Mutating an antibody Fv against a Pseudomonas DUF6957 family protein

The surface that this antibody Fv covers on its target, a DUF6957 family protein from Pseudomonas, combines a largely hydrophobic patch bordered by helices, an exposed strand beside polar loops, and a lysine-bearing C-terminal tail.

Target sequence: MAAKTFPGKAFCVVKQWILIDLTVTPVEREKLTSLGLLPMTLFAHEIVLDSKGRFQSGMWVRSNFGKSFTEDYMFETKSTVYLLWGSGLRKEASIGAAFSMKAA

Starting design: VH: QVQLVQSGAEVKKPGASVKLSCKASGFTFTDNYISWVRQAPGQGLEWMGEIMPEIGDTNYAQKFQGRVTITADTSTSTAYMELSSLRSEDTAVYYCARREMPEDFGPSTKKYDYLDSWGQGTLVTVSS VL: DIQMTQSPSSLSASVGDKVTITCHASQGISNYLAWYQQKPGKAPKPLIYAASSLQSGVPSRFSGGGSGADYTLTISSLQPEDFATYYCQQHYSIPWTFGQGTKVEIK

Structure prediction before any mutation:
Amino acid sequence: MAAKTFPGKAFCVVKQWILIDLTVTPVEREKLTSLGLLPMTLFAHEIVLDSKGRFQSGMWVRSNFGKSFTEDYMFETKSTVYLLWGSGLRKEASIGAAFSMKAA
Amino acid sequence: QVQLVQSGAEVKKPGASVKLSCKASGFTFTDNYISWVRQAPGQGLEWMGEIMPEIGDTNYAQKFQGRVTITADTSTSTAYMELSSLRSEDTAVYYCARREMPEDFGPSTKKYDYLDSWGQGTLVTVSS
Amino acid sequence: DIQMTQSPSSLSASVGDKVTITCHASQGISNYLAWYQQKPGKAPKPLIYAASSLQSGVPSRFSGGGSGADYTLTISSLQPEDFATYYCQQHYSIPWTFGQGTKVEIK
């Protein structure tokens, strides 16, 4: 599915994921929209598979801004389509908090 | 080659404001954070805040909240820091520095989120 | 906020000595620890990131170690150009915070 919809783009199957709705100002939202971006980012505690081998299975990952979120499981960024496997969380955070998240 | 070139030294009286500039070259200005760090004479380094130039998002250290304003002009690749209500203890060298922002961050990309390139510093002297 | 405490605040050493500086974080920081070198009148220069990874162009006599909340910078054989002030900085979470510095002086 992801390879057909986003040909040539990396895909990354993730578990224990958190979709983050970014708390942005109206000016920030306008800038994101003009760039084709969503005020959303992803943090996942566990990579199951990364199609281009950039990250090892079992590692965590943090994305940049989303471009699209479709069918409740395909979170697209500039570099990657994240395939959200299993249950996860949806949270709100500032851009600064979201873009500094790390796991142990 | 990554460069951050800062504006010249400033002398201010207490209660005034100062606005410093930091011009970037040799990297994609919009894909990074620009931080401001100060150092009072004989003292350590103190992070003041940062900006993501593409979006304009800012983070400020609590100590400076309400007095510091960080802005960016993407058309000139320049970040600015304005500090208001100056006091003598604001006498310091002010640095800008780059914090690189990757597309995907994980354990194998730990080389991000530190200050990997620094400007030359700008001395601000606040005296009556 | 994560507080960073360096030890010692200063030290005197001779060329060829092994020097060790410690940095303590007020919580675990998962090896997100950078070291900077600063000479008088100059901007800080990055040496180490991620606790133990050398920045490009940094001599191999510099090394970083530690984990959790406690980290070290080691200079295996001190050279004349290494007399400077050294700062640790956590890059684990905002706000980014620095240690107070360690001045390394010629004996």
């Amino acid at each position: 599915m992801a390879a057909k919809t986003f040909p040539g783009k990396a895909f990354c199957v993730v578990k224990q994921w958190i979709l983050i709705d970014l708390t942005v100002t109206p000016v920030e939202r306008e800038k994101l929209t003009s760039l084709g971006l969503l005020p959303m980012t992803l943090f996942a505690h566990e990579i199951v598979l990364d199609s281009k081998g950039r990250f090892q299975s079992g590692m965590w990952v943090r994305s940049n801004f989303g471009k699209s979120f479709t069918e409740d499981y395909m979170f697209e960024t500039k570099s990657t389509v994240y395939l959200l496997w299993g249950s996860g969380l949806r949270k709100e955070a500032s851009i600064g908090a979201a873009f500094s998240m790390k796991a142990a | 080659q990554v460069q951050l070139v800062q504006s010249g030294a400033e002398v201010k009286k207490p209660g005034a404001s100062v606005k410093l500039s930091c011009k970037a070259s040799g990297f994609t200005f919009t894909d990074n954070y620009i931080s401001w760090v100060r150092q009072a004479p004989g003292q350590g380094l103190e992070w003041m805040g940062e900006i993501m130039p593409e979006i304009g998002d800012t983070n400020y250290a609590q100590k400076f909240q309400g007095r510091v304003t960080i802005t960016a002009d993407t058309s000139t690749s320049t970040a600015y820091m304005e500090l208001s209500s100056l006091r003598s203890e604001d006498t310091a060298v002010y640095y800008c520095a780059r914090r690189e922002m990757p597309e995907d961050f994980g354990p194998s990309t730990k080389k991000y989120d530190y200050l990997d390139s620094w400007g030359q510093g700008t001395l601000v002297t606040v005296s009556s | 906020d994560i507080q960073m405490t360096q030890s010692p605040s200063s030290l005197s050493a001779s060329v060829g000595d092994k020097v060790t500086i410690t940095c303590h974080a007020s919580q675990g920081i998962s090896n997100y620890l950078a070291w900077y070198q600063q000479k008088p009148g100059k901007a800080p220069k990055p040496l180490i990131y991620a606790a133990s990874s050398l920045q490009s162009g940094v001599p191999s006599r510099f090394s970083g170690g530690g984990s959790g909340a406690d980290y070290t910078l080691t200079i295996s054989s001190l050279q004349p150009e290494d007399f400077a002030t050294y700062y640790c900085q956590q890059h684990y979470s905002i706000p980014w915070t620095f240690g107070q510095g360690t001045k390394v002086e010629i004996k």

Binder residues carry H: for the heavy chain or L: for the light chain, target residues have no prefix, and numbering is sequential along each chain. Every structure here is a prediction, and every binding outcome is computed rather than measured.

In the starting model, CDR-H2 lies against L32, L35, F65, I95 and F99, with E28 alongside. CDR-H3 pairs its backbone with those of R62 and N64 and forms salt bridges with R54, R62 and K102, while the light chain meets the tail at K102. Each mutant is made from the running best, initially the starting design, and compared with it.

1. H:P107I leaves predicted binding about the same. The CDR-H3 proline rests against M59 and W60, whereas isoleucine only grazes W60. H:D104 loses F55 and H:F105 loses K102, but H:Y33 and H:R99 gain contact with F99, which may compensate. The mutation is not kept.

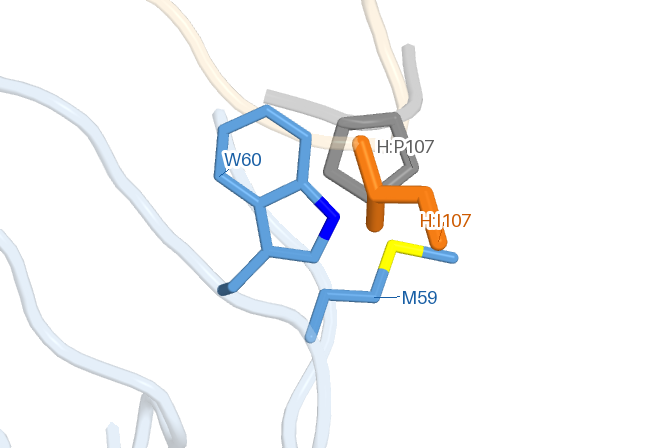
H:P107I beside M59 and W60, with the old side chain gray, the new one orange and target residues blue. Dashes in these pictures mark polar contacts in a single prediction; a bond that most other predictions lack is treated as absent in the text.

2. H:G56T+L:Y32T is predicted to bind more weakly. H:T56 adds a hydrogen bond to K31 and L:T32 still touches K102, but H:I55 loses E28. Removing either a flexible glycine from CDR-H2 or an aromatic ring from CDR-L1 could be costly, and the pair does not separate these effects.

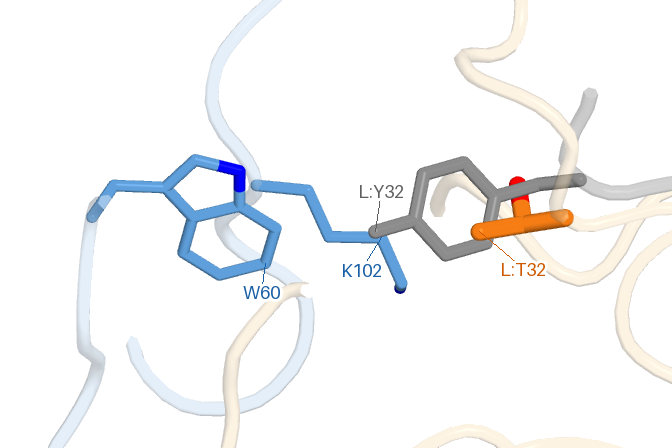
L:Y32T with W60 and K102 of the target.

3. With H:I55F+H:T109K, predicted binding weakens. Phenylalanine keeps the contacts with L32 and F65 and trades E28 for K31, while the lysine loses the threonine's marginal contact with F55. Elsewhere, H:E54 leaves L35 and the H:D104 salt bridge to R54 breaks, suggesting that the larger side chains disturb how both loops sit.

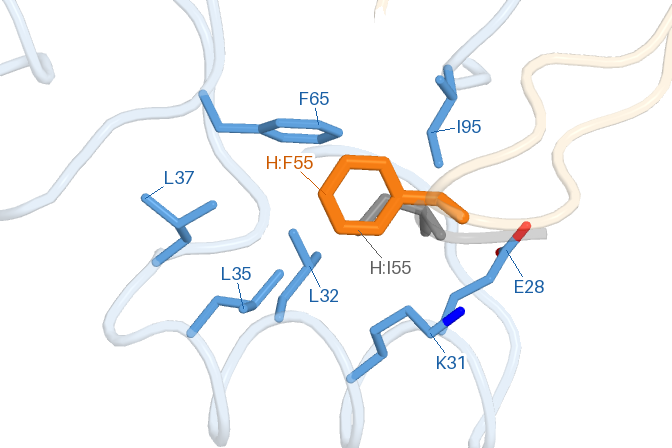
H:I55F among target residues including E28, K31, L32 and F65.

4. The mutant H:D57R+H:P102D is predicted to bind more weakly. Arginine turns a like-charge approach to E28 into a salt bridge, and H:D102 gains a backbone hydrogen bond to N64. However, H:I55 loses F65 and H:M101 loses F99, so the polar gains may not repay the lost hydrophobic contact.

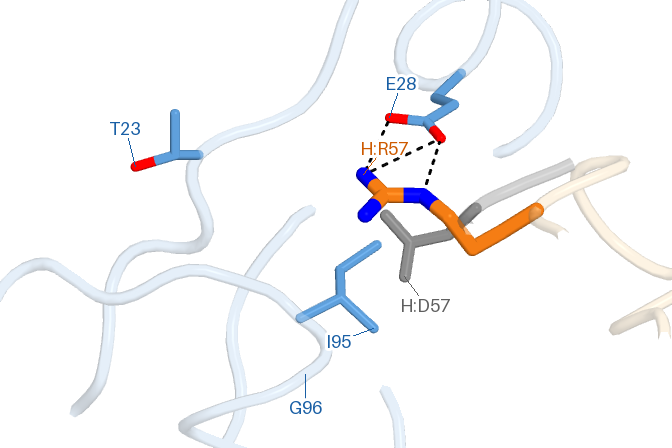
H:D57R near E28, I95 and G96.

5. Combining H:G56T+H:F105L lowers predicted affinity. Leucine preserves the phenylalanine's contacts with W60, R62 and K102, including the backbone pairing with R62. H:T56 again bonds to K31 while H:I55 loses E28. Both mutants carrying H:G56T fare worse, so the missing ring cannot be singled out as the cause.

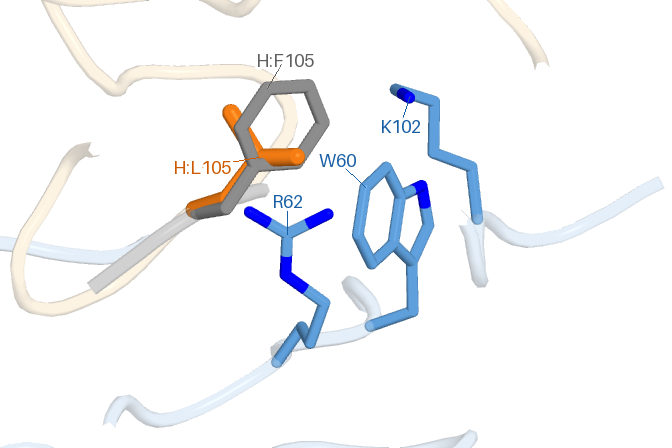
H:F105L alongside W60, R62 and K102.

6. H:M52L+H:F105T is expected to bind more weakly. H:L52 retains F65 but lacks the methionine's contact with F99. H:T105 holds on to R62 and gives up W60 and K102. Each shorter side chain covers less of the target, and either could account for the result.

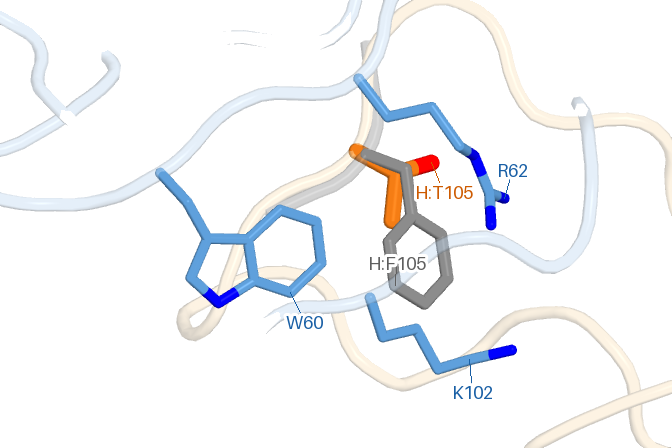
H:F105T with W60, R62 and K102 drawn.

7. H:D104E is predicted to bind more tightly. Glutamate keeps the R54 salt bridge, the F55 contact and the S79 hydrogen bond, and exchanges a bond to Y82 for one to T80. Its neighbour H:E103 gains hydrogen bonds to N64 and the K78 backbone, although H:M101 loses F99. The extra methylene plausibly lets the loop settle better against this polar region. This mutant becomes the running best.

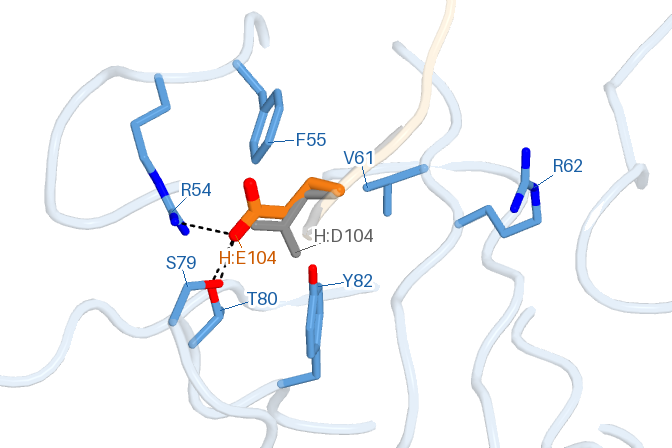
H:D104E among R54, F55, S79, T80 and Y82.

8. For H:F105N+L:S30D, the prediction is weaker binding. Asparagine, like threonine before it, keeps the backbone pairing with R62 but loses W60 and K102, and H:E103 loses its bond to the K78 backbone. L:D30 gives up only faint contact with A103 and A104. The loss of the large hydrophobic side chain is the likelier cause, though it is not isolated.

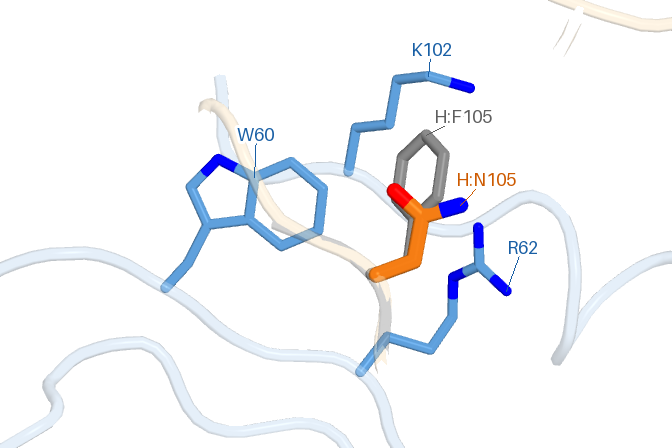
H:F105N next to W60, R62 and K102.

9. L:Y92W makes little difference to predicted binding and is not carried forward. Tryptophan, like tyrosine, lies against K102 and hydrogen-bonds to it through the backbone. Either ring appears adequate at this CDR-L3 position.

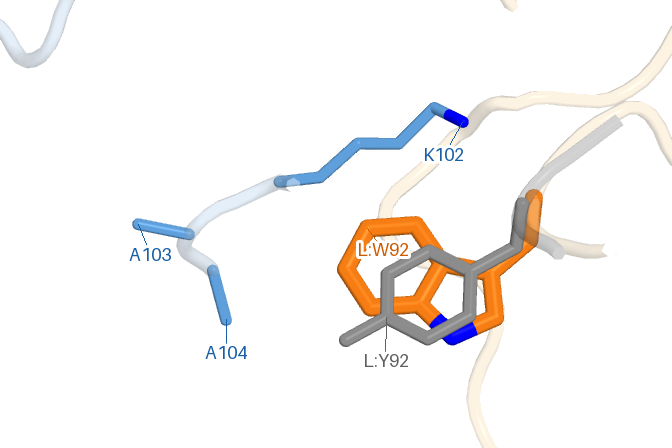
L:Y92W beside K102, A103 and A104.

10. The pair H:E54L+L:Y32F is predicted to bind more tightly. The glutamate touches L35, whereas leucine reaches both L35 and F65, and L:F32 adds W60 to the tyrosine's contact with K102. H:E103 gains a hydrogen bond to T77 as H:E104 loses its bond to T80. Both mutations remove a polar group beside nonpolar target surface, a plausible benefit that cannot be assigned to either alone. Both join H:D104E in the running best.

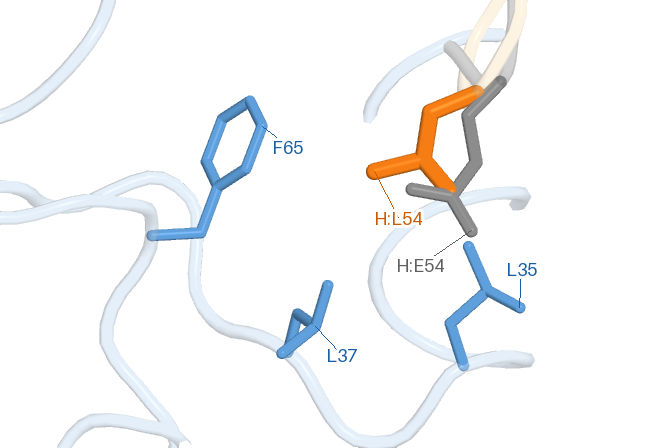
H:E54L with L35, L37 and F65.

11. Predicted affinity is essentially unchanged by L:H91L. This position hydrogen-bonds to K102 through its backbone, which leucine can do as well as histidine, probably explaining the tolerance. The running best keeps histidine.

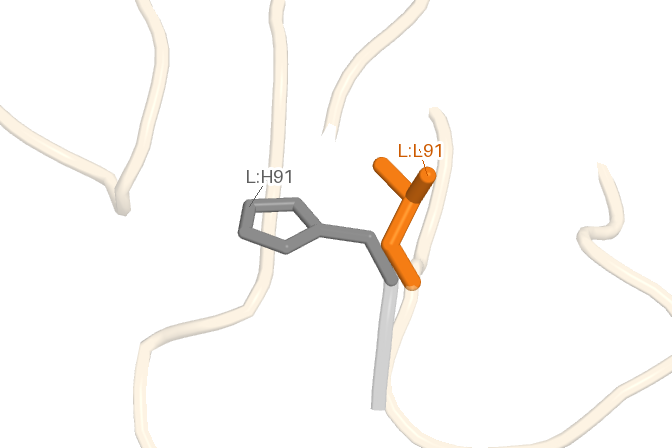
L:H91L, with no target residue close enough to be drawn.

12. L:P95S is predicted to bind about as tightly as the running best. Neither proline nor serine makes a lasting contact with the target, consistent with a position outside the interface. The mutation is not retained.

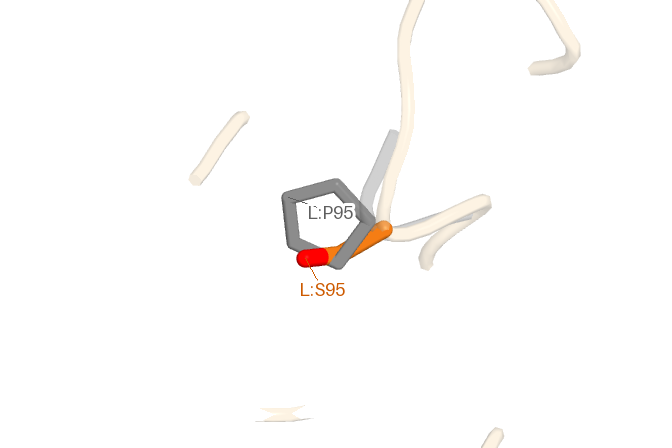
The site of L:P95S, where no target residue is near enough to show.

13. H:D57S+H:K110E also leaves computed binding about level. Serine replaces the like-charge approach to E28 with a hydrogen bond but loses contact with I95, changes that may cancel. Neither H:K110 nor H:E110 engages the target steadily. The running best stands.

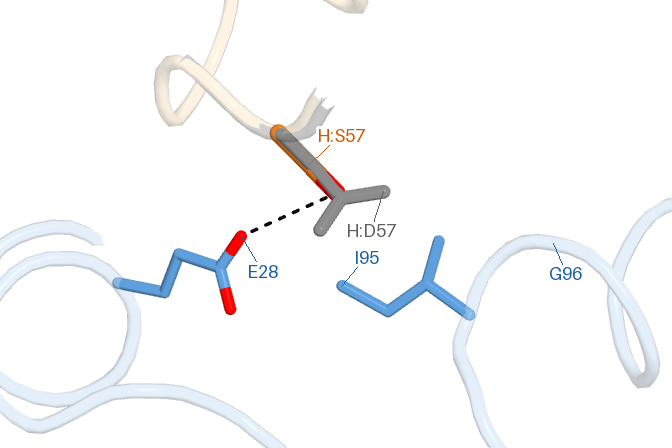
H:D57S beside E28, I95 and G96.

14. H:D57G+H:D113T is predicted to bind more weakly. Glycine loses I95 and scarcely reaches E28, while threonine removes the salt bridge to K102. The L:H91 backbone bond to K102 and the L:F32 contact with W60 also disappear. H:D113 may therefore help seat the light chain around K102, although the glycine could share the cost.

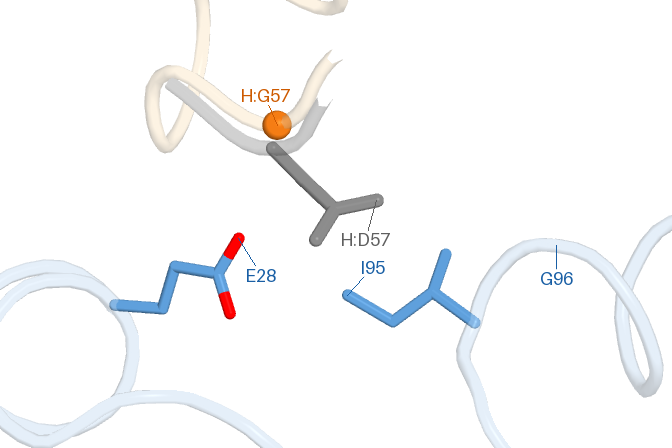
H:D57G with E28, I95 and G96 drawn.

15. With H:D57H+H:E104T, predicted binding is comparable to that of the running best. Histidine hydrogen-bonds to E28 and keeps I95. Threonine loses the R54 salt bridge and the S79 bond, but stays against F55 and bonds to Y82. Either a gain at one site offsets a loss at the other, or the salt bridge matters only modestly. Neither mutation is kept.

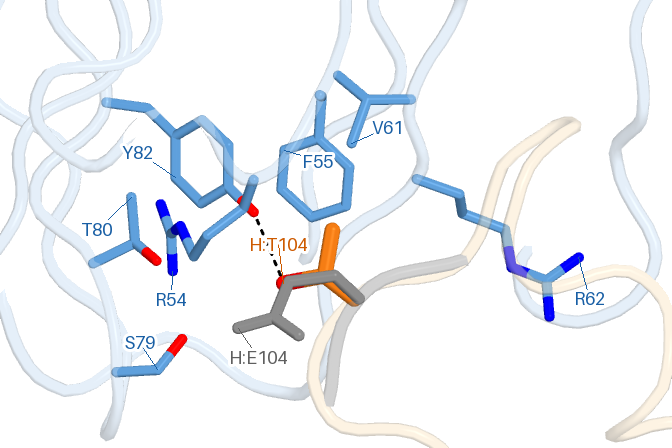
H:E104T among R54, F55, S79 and Y82.

16. The single mutant H:M52Y is predicted to bind more weakly. Tyrosine keeps F65 but loses F99, as leucine does at this position. Although H:M101 picks up F99, both H:I55 and H:D57 draw away from E28, and H:E103 loses its bond to T77. A long, flexible methionine seems to fit against the two target rings better than a rigid aromatic group.

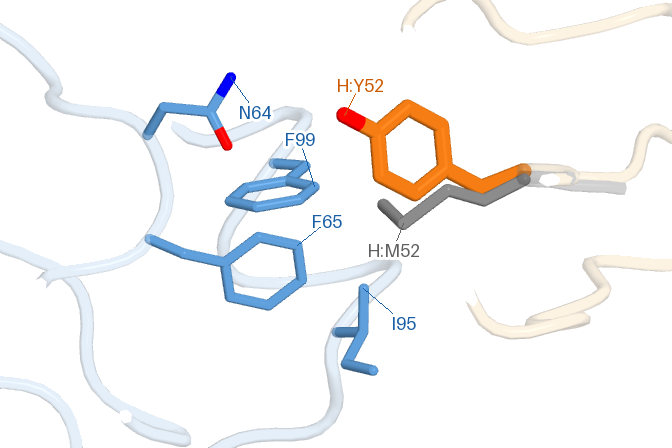
H:M52Y near N64, F65, I95 and F99.

17. H:E104K+L:S30R is predicted to bind far more weakly. Lysine loses the glutamate's contacts with R54, F55 and S79, and neighbouring H:E103 loses its hydrogen bonds to N64, including the backbone pairing. L:R30 gains contact with A104 and a bond to its backbone. Repulsion between the lysine and R54 plausibly displaces this part of CDR-H3, although a contribution from the new arginine cannot be excluded.

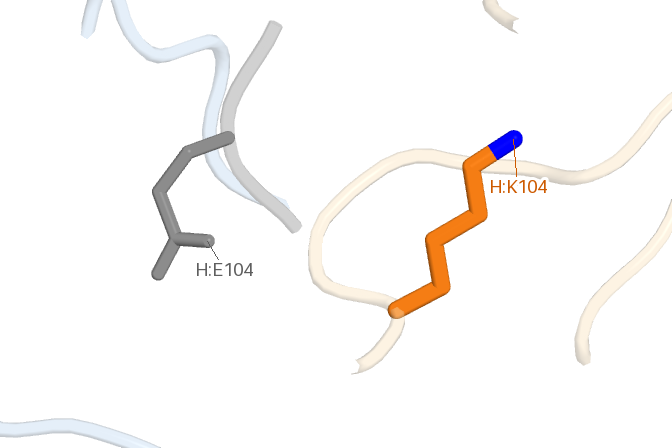
H:E104K, with the old binder laid onto the new pose and no target residue close enough to be drawn.

The best design overall is mutant 10, which carries H:E54L+H:D104E+L:Y32F and is predicted to bind far more tightly than the starting design. Its interface is modelled with confidence.

Final design: VH: QVQLVQSGAEVKKPGASVKLSCKASGFTFTDNYISWVRQAPGQGLEWMGEIMPLIGDTNYAQKFQGRVTITADTSTSTAYMELSSLRSEDTAVYYCARREMPEEFGPSTKKYDYLDSWGQGTLVTVSS VL: DIQMTQSPSSLSASVGDKVTITCHASQGISNFLAWYQQKPGKAPKPLIYAASSLQSGVPSRFSGGGSGADYTLTISSLQPEDFATYYCQQHYSIPWTFGQGTKVEIK

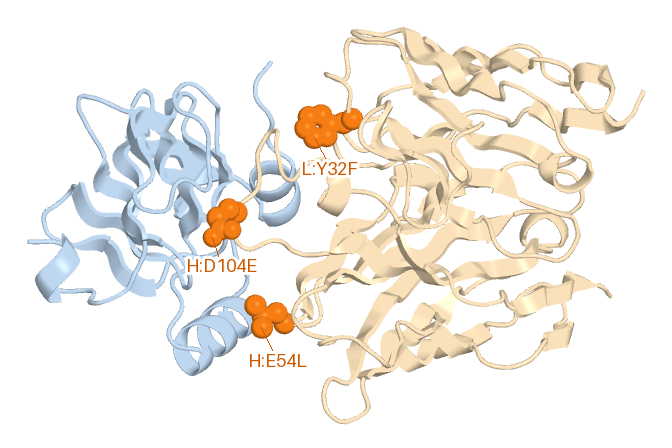
The whole final complex, with the target pale blue, the binder pale orange and the side chains that differ from the start as orange spheres.

Against this target, the predictions favor a CDR-H3 that pairs its backbone with R62 and N64 through H:F105 and H:E103. A large hydrophobic side chain at H:105 covers W60 and K102, and every mutant replacing the phenylalanine fares worse, though each carries a second mutation. At H:104, facing R54, glutamate is preferred to aspartate, the only improvement traced to a single mutation. Threonine is tolerated there alongside H:D57H, whereas a positive charge accompanies the largest predicted loss and is best avoided.

On the hydrophobic patch, the predictions favor nonpolar, nonaromatic side chains: H:M52 against F65 and F99, H:L54 against L35 and F65, and H:I55 against L32 and F65. Mutants with a ring at H:52 or H:55, or with threonine in place of H:G56, are disfavored, and no mutant that removes the like charge between H:D57 and E28 shows a net gain. Around K102, the favored arrangement is an acidic H:D113, an aromatic L:F32 that also reaches W60, and backbone hydrogen bonds from L:91 and L:92, where the side-chain changes tried are tolerated. Overall, the models favor extending nonpolar contact while preserving the polar anchors of CDR-H3, and an added hydrogen bond or salt bridge does not by itself ensure tighter predicted binding.